# Nanobody design against Golgi SNAP receptor complex member 1

Target, Golgi SNAP receptor complex member 1 from Neoptera (possibly one domain): MTDVVDLRKQARHLENEIDAKLVAFSKLGINTSARHVNADEIPLLDEEQVFENMASEIETLLSKLLFINERMSELQPNGAAMLHTMQRHKEILKDYKLEFNKIRNNFIARKDREDLLGSVRKEIE

Starting nanobody (VHH): QVQLVETGGGLVQPGGSLRLSCTASGFTYRFYWLTWYRQAPGKQRELVAVIVSSNGNANYTDSVRGRFTISRDNTKNMVYLQMNSLKPEDTAVYYCNVFPDDSWGQGTQVTVSS

Structure prediction before any mutation:
């Protein structure tokens, strides 16, 4: 089979992986902030480190997808059907990048609020 | 509102070098993905290089790999494209684009001609 067919399969697999990781990333931002299992006895995991590790993983996958989309564009002739197909893949990547940015900005905003509240508590002491 | 300014283009002989700069302002995102594209006359705009601000990871299209280097200076909100071993086929208007805003500047012309 041609290189283009194989690249499209790779793009779909990567898109599915990104989708699953974005779901997990979104849950991490909500659940770890709102949930304390045993705060007095067991130290909480470093929420920022876990979040940044997942963010870095997703960024790497997004970069790979960008590269695969470029490879497909280079190998495909410029025709109306192929242009539509490549536009679809570009739109999917754009949507994933927007979702990633939304989740990360929400997490950063929450951590900024938590840091502010921590500073107020310190001053009272 | 995002503002993008590309600079550093010019006329250069084959084998020469240029350094393009992209200054981006007007956004407050801690994550951004800066991409260089180029558009030659009569062709579609094509990807050249990408850098992710959070970790500095870069990637390149095959036609420029090993010749071009994308880098950043977060203290100045600047991203650079160092272009070495330039060829006539690198002649194009070069644009930077900042995700997520998806804004474009006017571009900077690079002409490689003997």
């Amino acid at each position: 089979m041609t290189d283009v067919v194989d690249l499209r399969k790779q793009a779909r697999h990567l898109e599915n992986e990104i989708d699953a990781k974005l779901v997990a990333f979104s849950k991490l931002g909500i659940n770890t902030s709102a949930r304390h299992v045993n705060a007095d006895e067991i130290p909480l995991l470093d929420e920022e480190q876990v979040f940044e590790n997942m963010a870095s993983e997703i960024e790497t996958l997004l970069s790979k997808l960008l590269f695969i989309n470029e490879r497909m564009s280079e190998l495909q002739p410029n025709g109306a059907a192929m242009l539509h197909t490549m536009q679809r893949h570009k739109e999917i990547l754009k949507d994933y990048k927007l979702e990633f940015n939304k989740i990360r900005n929400n997490f950063i905003a929450r951590k900024d609020r938590e840091d502010l509240l921590g500073s107020v508590r310190k001053e009272i002491e | 509102q995002v503002q993008l300014v590309e600079t550093g283009g010019g006329l250069v002989q084959p084998g020469g070098s240029l350094r393009l700069s992209c200054t981006a302002s007007g956004f407050t995102y801690r994550f951004y993905w800066l991409t260089w594209y180029r558009q030659a006359p009569g062709k579609q705009r094509e990807l050249v290089a990408v850098i992710v601000s959070s970790n500095g990871n870069a990637n390149y299209t095959d036609s420029v790999r090993g010749r071009f280097t994308i880098s950043r200076d977060n203290t100045k909100n600047m991203v650079y494209l160092q272009m070495n071993s330039l060829k006539p086929e690198d002649t194009a208007v070069y644009y930077c684009n900042v995700f997520p805003d998806d804004s474009w500047g006017q571009g900077t012309q690079v002409t490689v001609s003997s």

The site is helical and spans two stretches of the target, F51 to E74 and K90 to R104. It mixes hydrophobic residues such as L62, L66 and F67 with charged ones such as E59, K94 and K97. Numbering is sequential along each chain and follows no antibody scheme.

Nothing here is measured: all structures and binding effects are computational predictions. Each round makes replacements in the reference, the best binder so far, which is initially the starting nanobody.

Round 1. F99G removes a CDR3 ring that rests against target K97. Predicted binding is essentially unchanged from the reference. G99 has no lasting contact, but binder D101 gains a hydrogen bond to target N101 and binder D102 a salt bridge to target K97, which may compensate. The reference stays.

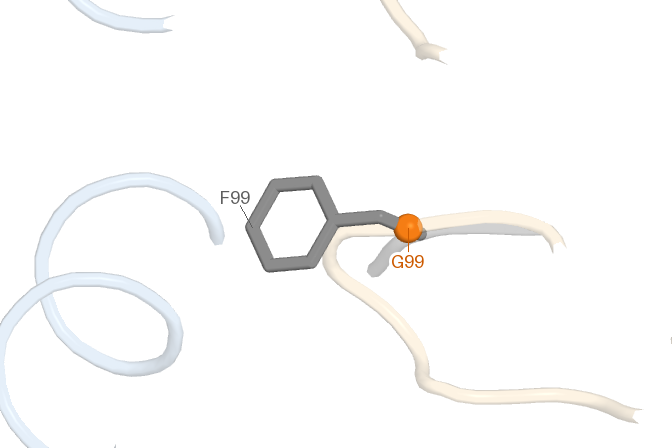
F99G, with the old binder overlaid on the new pose, the old side chain in gray and the new in orange; target residues, otherwise blue, are too distant to be drawn. These views use one predicted model apiece and draw its polar contacts as dashes; the text counts only contacts that most of the models share.

Round 2. V50Y replaces a CDR2 valine that grazes target L66, and P100M a CDR3 proline lying against target N101. Relative to the reference, the pair weakens the predicted association. The variant cannot be placed reliably, so contacts offer no explanation and neither replacement can be singled out.

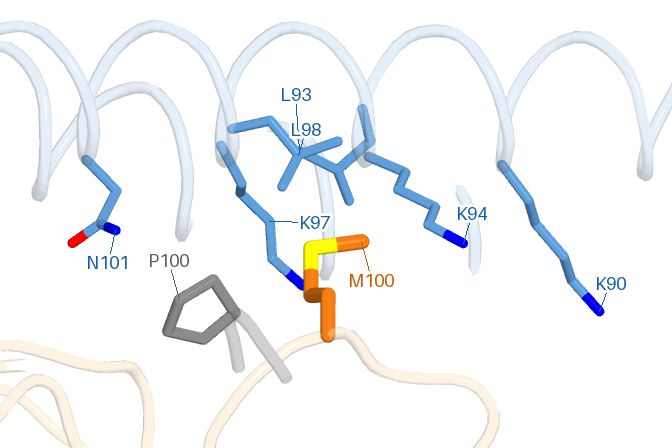
P100M overlaid on the earlier design's pose, with target K94, K97, L98 and N101.

Round 3. W33K replaces a CDR1 tryptophan covering target L62, S63, L66 and K97, while V52Y replaces a CDR2 valine touching target E59. Predicted binding is severely impaired, and again there is no dependable pose. A charge beside the target's leucines could be costly, as could the bulk of tyrosine.

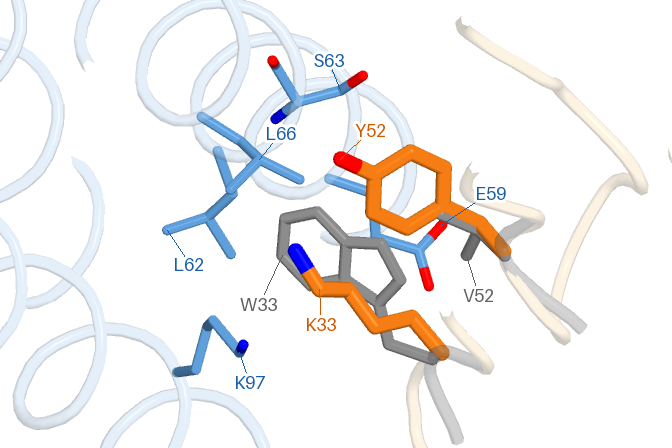
W33K and V52Y overlaid on the earlier design's pose, with target E59, L62, S63, L66 and K97.

Round 4. F31L changes a CDR1 residue lying against target R104, and P100S changes the proline beside target N101. Compared with the reference, this binder shows about the same predicted affinity. L31 reaches target E52 and A55 as well as R104, while S100 has no consistent partner. A gain and a loss may cancel, and neither replacement is kept.

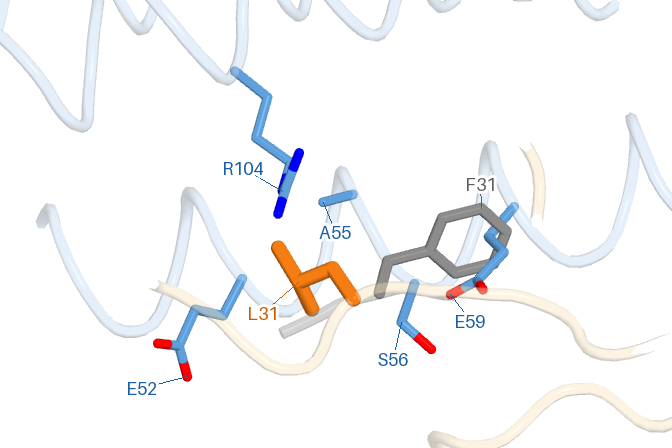
F31L, with the old binder overlaid on the new pose, near target E52, A55 and R104.

Round 5. W33L shrinks the side chain that spans target L62, S63, L66 and K97. The prediction is improved binding, and this variant becomes the reference. L33 sits against target E59, L62 and S63. Binder V50 now meets target S63 and binder F99 meets target L66, although binder S54 loses its hydrogen bond to target E59. A smaller hydrophobic residue probably lets its neighbours settle closer to the helix.

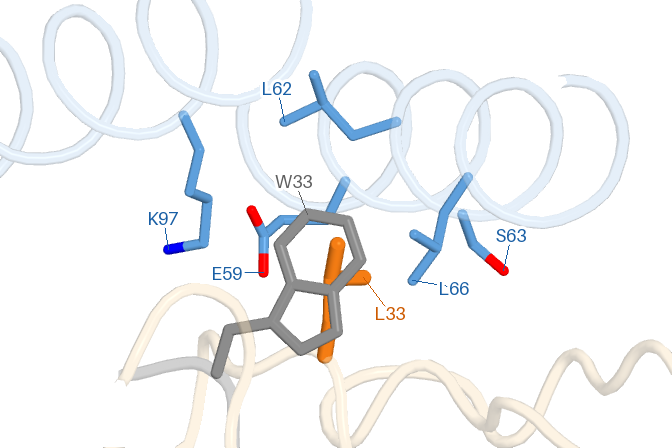
W33L with target E59, L62, S63, L66 and K97.

Round 6. Y32K replaces a CDR1 residue whose backbone hydrogen-bonds to target E59, and L33I alters the leucine on target E59, L62 and S63. Together they hardly alter the predicted association. K32 only brushes E59, while I33 keeps E59 and L62 and trades S63 for target K97. Isoleucine seems to fill much the same role as leucine. The reference stays.

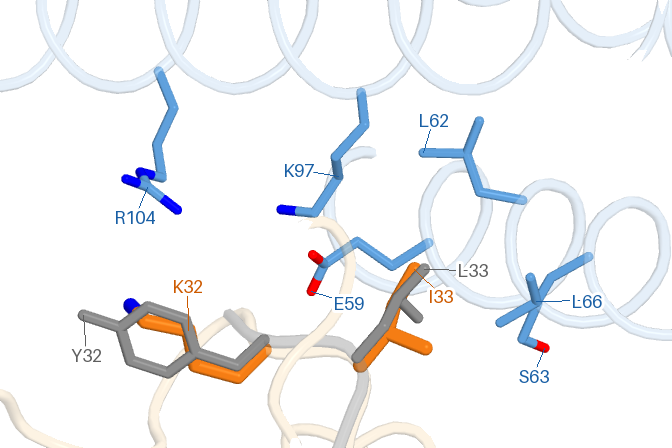
L33I and Y32K with target E59, L62, S63, K97 and R104.

Round 7. Y29I changes a CDR1 residue with no regular target contact, and P100V replaces the proline, which now rests on target K94 and K97. Binding is predicted to be greatly impaired. I29 also has no partner, and V100 only skims target N101. Binder F31 moves from target A55 and F100 to I108. Losing the proline's packing may unseat the loops, but the two effects are not separated.

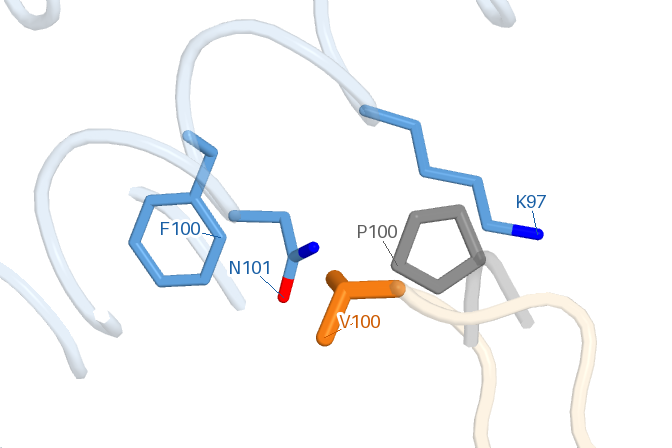
P100V, with the old binder overlaid on the new pose, near target K97, F100 and N101.

Round 8. T35I replaces a CDR1 threonine in faint contact with target L66. Against the reference, this binder shows a loss of predicted affinity. I35 does pack against L66, but binder R30 loses its salt bridge to target E52, and binder F31 leaves target E52 and A55. The extra bulk may shift CDR1 at a cost that outweighs the new contact.

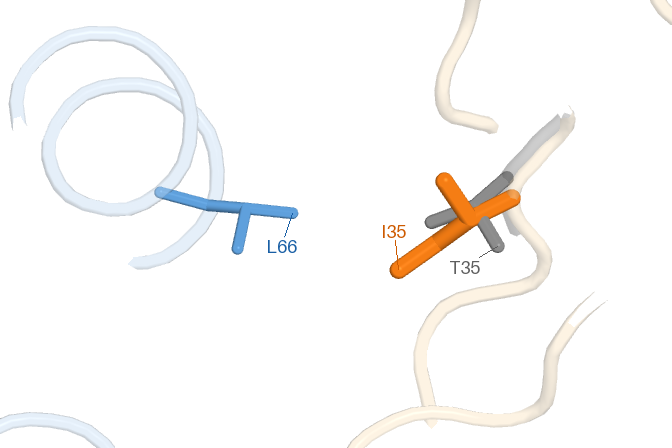
T35I with target L66.

Round 9. V52H and N57Q enlarge two CDR2 residues, the valine against target E59 and an asparagine just reaching target T60. Predicted binding is much weaker than for the reference. H52 touches both E59 and T60, and Q57 has no stable contact. Binder L33, V50 and N55 lose target L62, S63 and T60 respectively, suggesting that the enlarged loop fits the helix less closely.

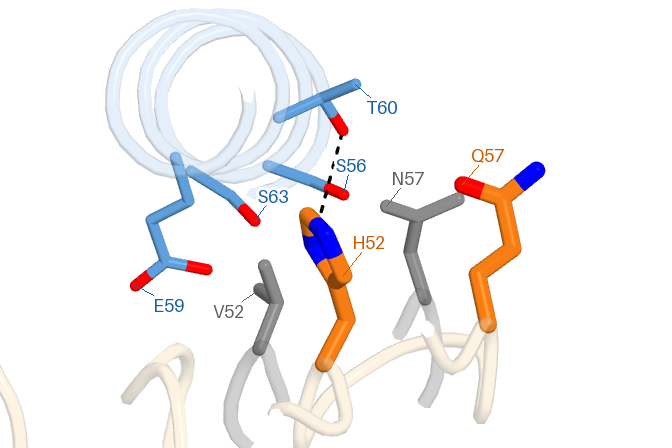
V52H and N57Q with target S56, E59, T60 and S63.

Round 10. N57S shortens the residue at the edge of target T60, and P100G removes the ring against target K94 and K97. The pair weakens the predicted association relative to the reference. S57 has no steady partner, and G100 makes only glancing contact with target K97 and L98. Reduced packing and a floppier CDR3 could contribute, although serine at this position accompanied no loss in round 4.

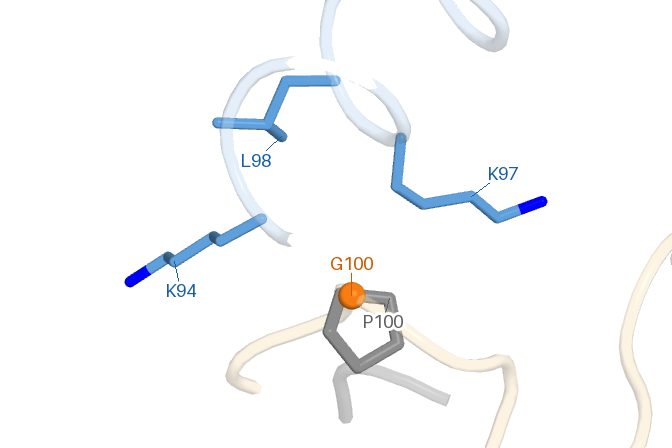
P100G with target K94, K97 and L98.

Round 11. T35D puts an acid in place of the threonine bordering target L66. Predicted binding is strongly impaired. D35 remains at the margin of L66, while binder F31, L33 and V50 lose target F100, L62 and S63 respectively. A carboxylate probably pays to shed water beside this hydrophobic surface. Threonine, small and neutral, fares better than either alternative.

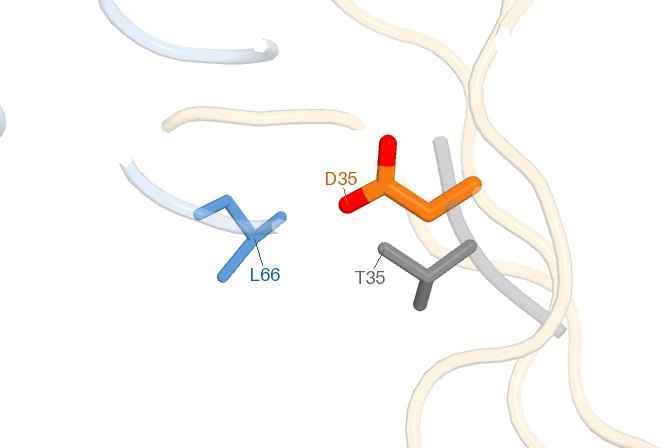
T35D with target L66.

Round 12. Y29S removes a ring that has no persistent target contact. The binder shows no real change in predicted affinity, and the reference stays. S29 likewise has no partner, so this side chain appears to matter little. That points toward P100V in round 7, though isoleucine at 29 is never tested alone.

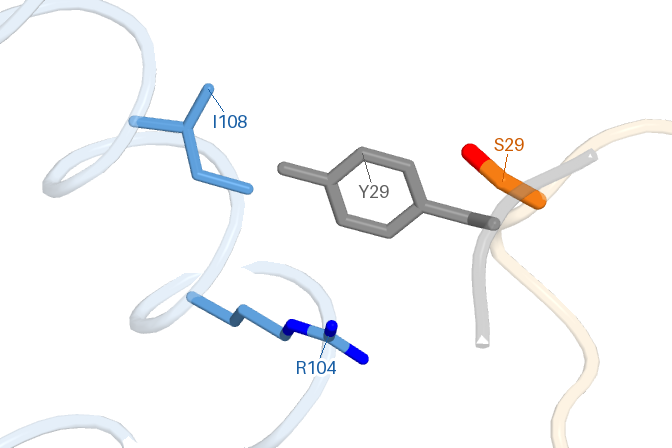
Y29S with target R104 and I108.

Round 13. S54R replaces a CDR2 serine that hydrogen-bonds to target S56. The prediction is far weaker binding than for the reference. R54 forms a salt bridge to target E52 and a hydrogen bond to target N53. However, binder L33 loses target L62, and binder F99 moves from target L66 and L93 to L62. The new polar contacts may pull the binder out of its better hydrophobic fit.

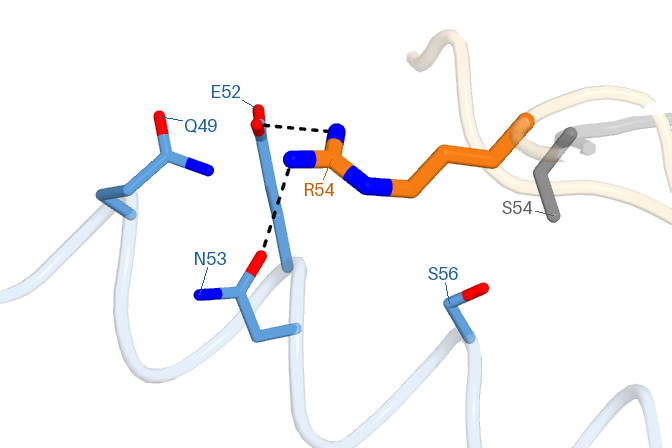
S54R with target Q49, E52, N53 and S56.

Round 14. N59L replaces a CDR2 asparagine against target F67, and F99Y adds a hydroxyl to the ring on target L66, L93, K94 and K97. The pair strengthens the predicted association, giving a new reference. L59 covers target S63, K64 and F67, while Y99 packs on L66, L93 and K97 and hydrogen-bonds to the K94 backbone. Binder F31 also shifts toward target N101, N105 and I108. Wider nonpolar contact and an anchored ring could both help, in unknown proportions.

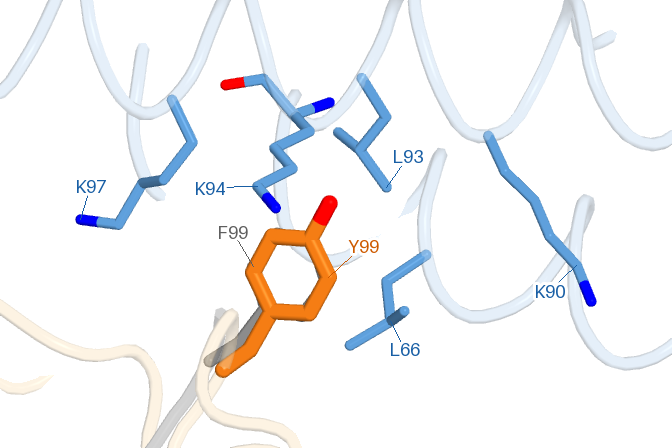
F99Y with target L66, K90, L93, K94 and K97.

Round 15. F31R replaces a ring lying on target N101, R104, N105 and I108, at a position with a backbone hydrogen bond to target K97. Predicted binding is preserved, and the reference stays. R31 makes only a backbone hydrogen bond to N101. The contacts do not explain why losing so much packing costs so little.

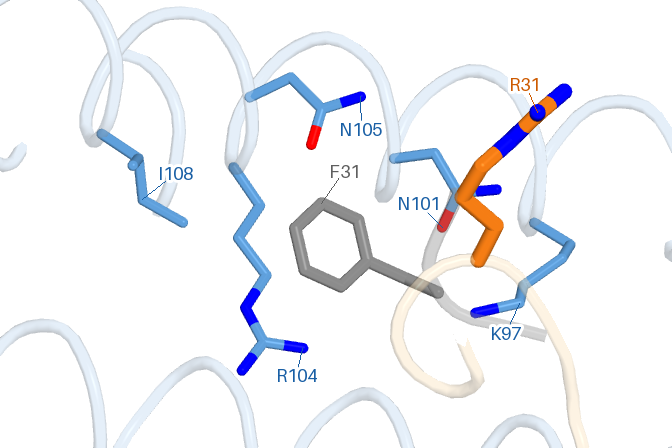
F31R with target K97, N101, R104, N105 and I108.

Round 16. S54L replaces the serine, which now touches target S56 and hydrogen-bonds to target E59. This binder shows much the same predicted affinity as the reference and is not kept. L54 contacts target A55, S56, E59 and R104, so added packing may offset the lost hydrogen bond. With leucine tolerated, arginine's cost in round 13 seems to involve more than size.

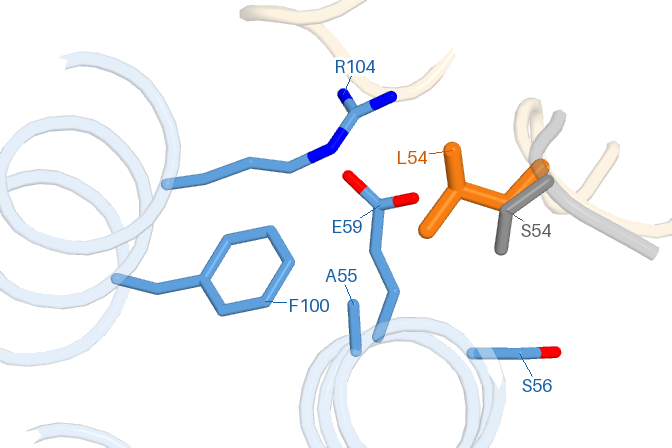
S54L with target A55, S56, E59 and R104.

Round 17. L59M changes the leucine on target S63, K64 and F67. Y99R replaces the tyrosine that contacts target L66, L93 and K97 and the K94 backbone. Predicted binding falls far below the reference. M59 keeps all three partners, whereas R99 holds none. Arginine is the likelier cause, since it brings positive charge toward two target lysines, but it is not tested alone.

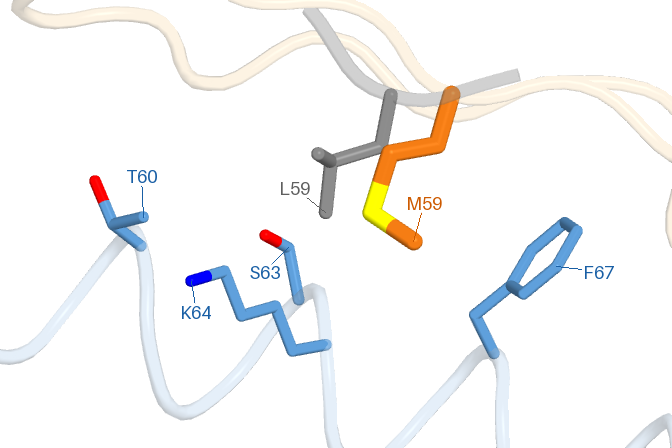
L59M with target T60, S63, K64 and F67.

Round 18. L59A trims the same leucine, which spans target S63, K64 and F67. Relative to the reference, it greatly weakens the predicted association. A59 retains only F67, and the distant binder F31 loses target N101, N105 and I108. This lone replacement suggests that leucine's reach steadies the whole pose.

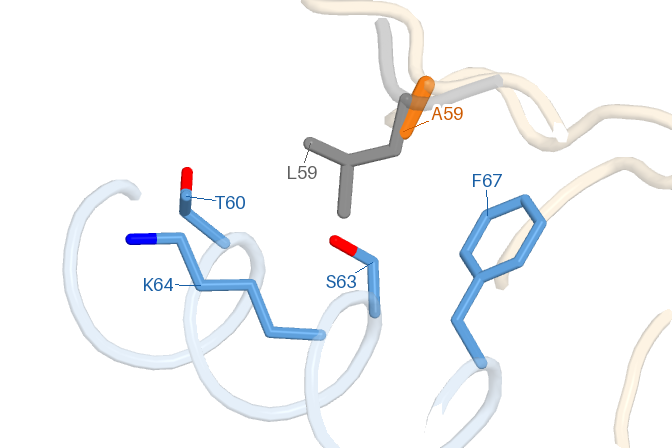
L59A with target T60, S63, K64 and F67.

Round 19. F31Y adds a hydroxyl to the ring on target N101, R104, N105 and I108, and Y32E replaces a tyrosine that only grazes target K97. Predicted binding is improved, and the variant becomes the reference. Y31 packs against target F51, A55, F100 and R104, with backbone hydrogen bonds to K97 and R104. E32 forms salt bridges to both K97 and R104, plus a backbone hydrogen bond to target E59. Charge pairing and the repositioned ring plausibly both contribute, but neither is isolated.

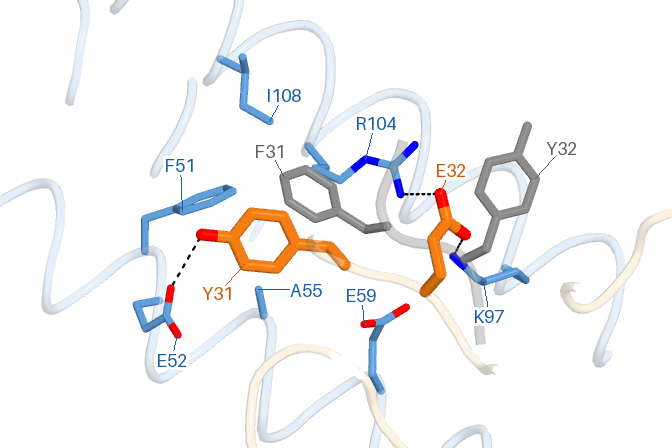
F31Y and Y32E, with the old binder overlaid on the new pose, near target F51, A55, E59, K97 and R104.

The best design overall is that of round 19, carrying F31Y, Y32E, W33L, N59L and F99Y. It is predicted to bind far better than the starting nanobody, with a confidently modelled interface.

Final sequence: QVQLVETGGGLVQPGGSLRLSCTASGFTYRYELLTWYRQAPGKQRELVAVIVSSNGNALYTDSVRGRFTISRDNTKNMVYLQMNSLKPEDTAVYYCNVYPDDSWGQGTQVTVSS

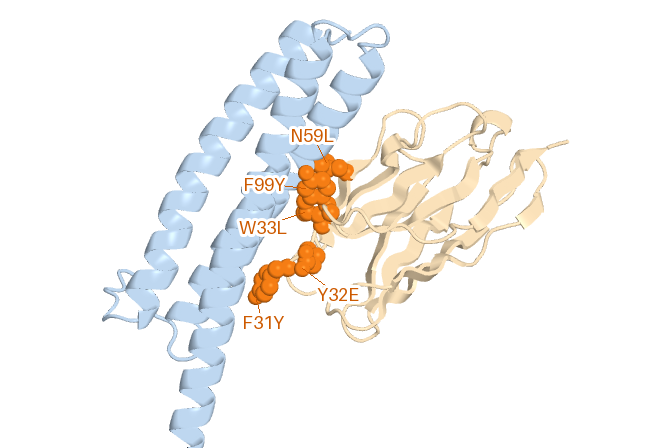
The final complex, with the target in pale blue, the binder in pale orange and side chains that differ from the start as orange spheres.

For this target, the predictions favor close hydrophobic packing along the helix from E59 to F67. Binder position 33 suits a medium aliphatic residue against target L62, and position 59 suits leucine across target S63, K64 and F67. These two have the clearest support from single replacements. Binder L47, V50 and V52 complete this surface.

On the target's basic stretch, the favored design uses rings and acids. Binder Y99 covers target L66 and L93 and bonds to the K94 backbone, while binder P100 rests on target K94 and K97. Binder E32 pairs with target K97 and R104, and binder D102 with target K94. Binder Y31 lies against target F51, A55 and F100, although position 31 accepts varied side chains, and position 29 tolerates serine.

In the binder, the predictions argue against isoleucine or aspartate at 35, arginine at 54 and alanine at 59. On evidence from paired replacements only, they also disfavor lysine at 33, arginine at 99, bulky residues at 50 and 52, and most substitutes for P100. A new contact appears to be worth little if it disturbs the packing across the rest of the site.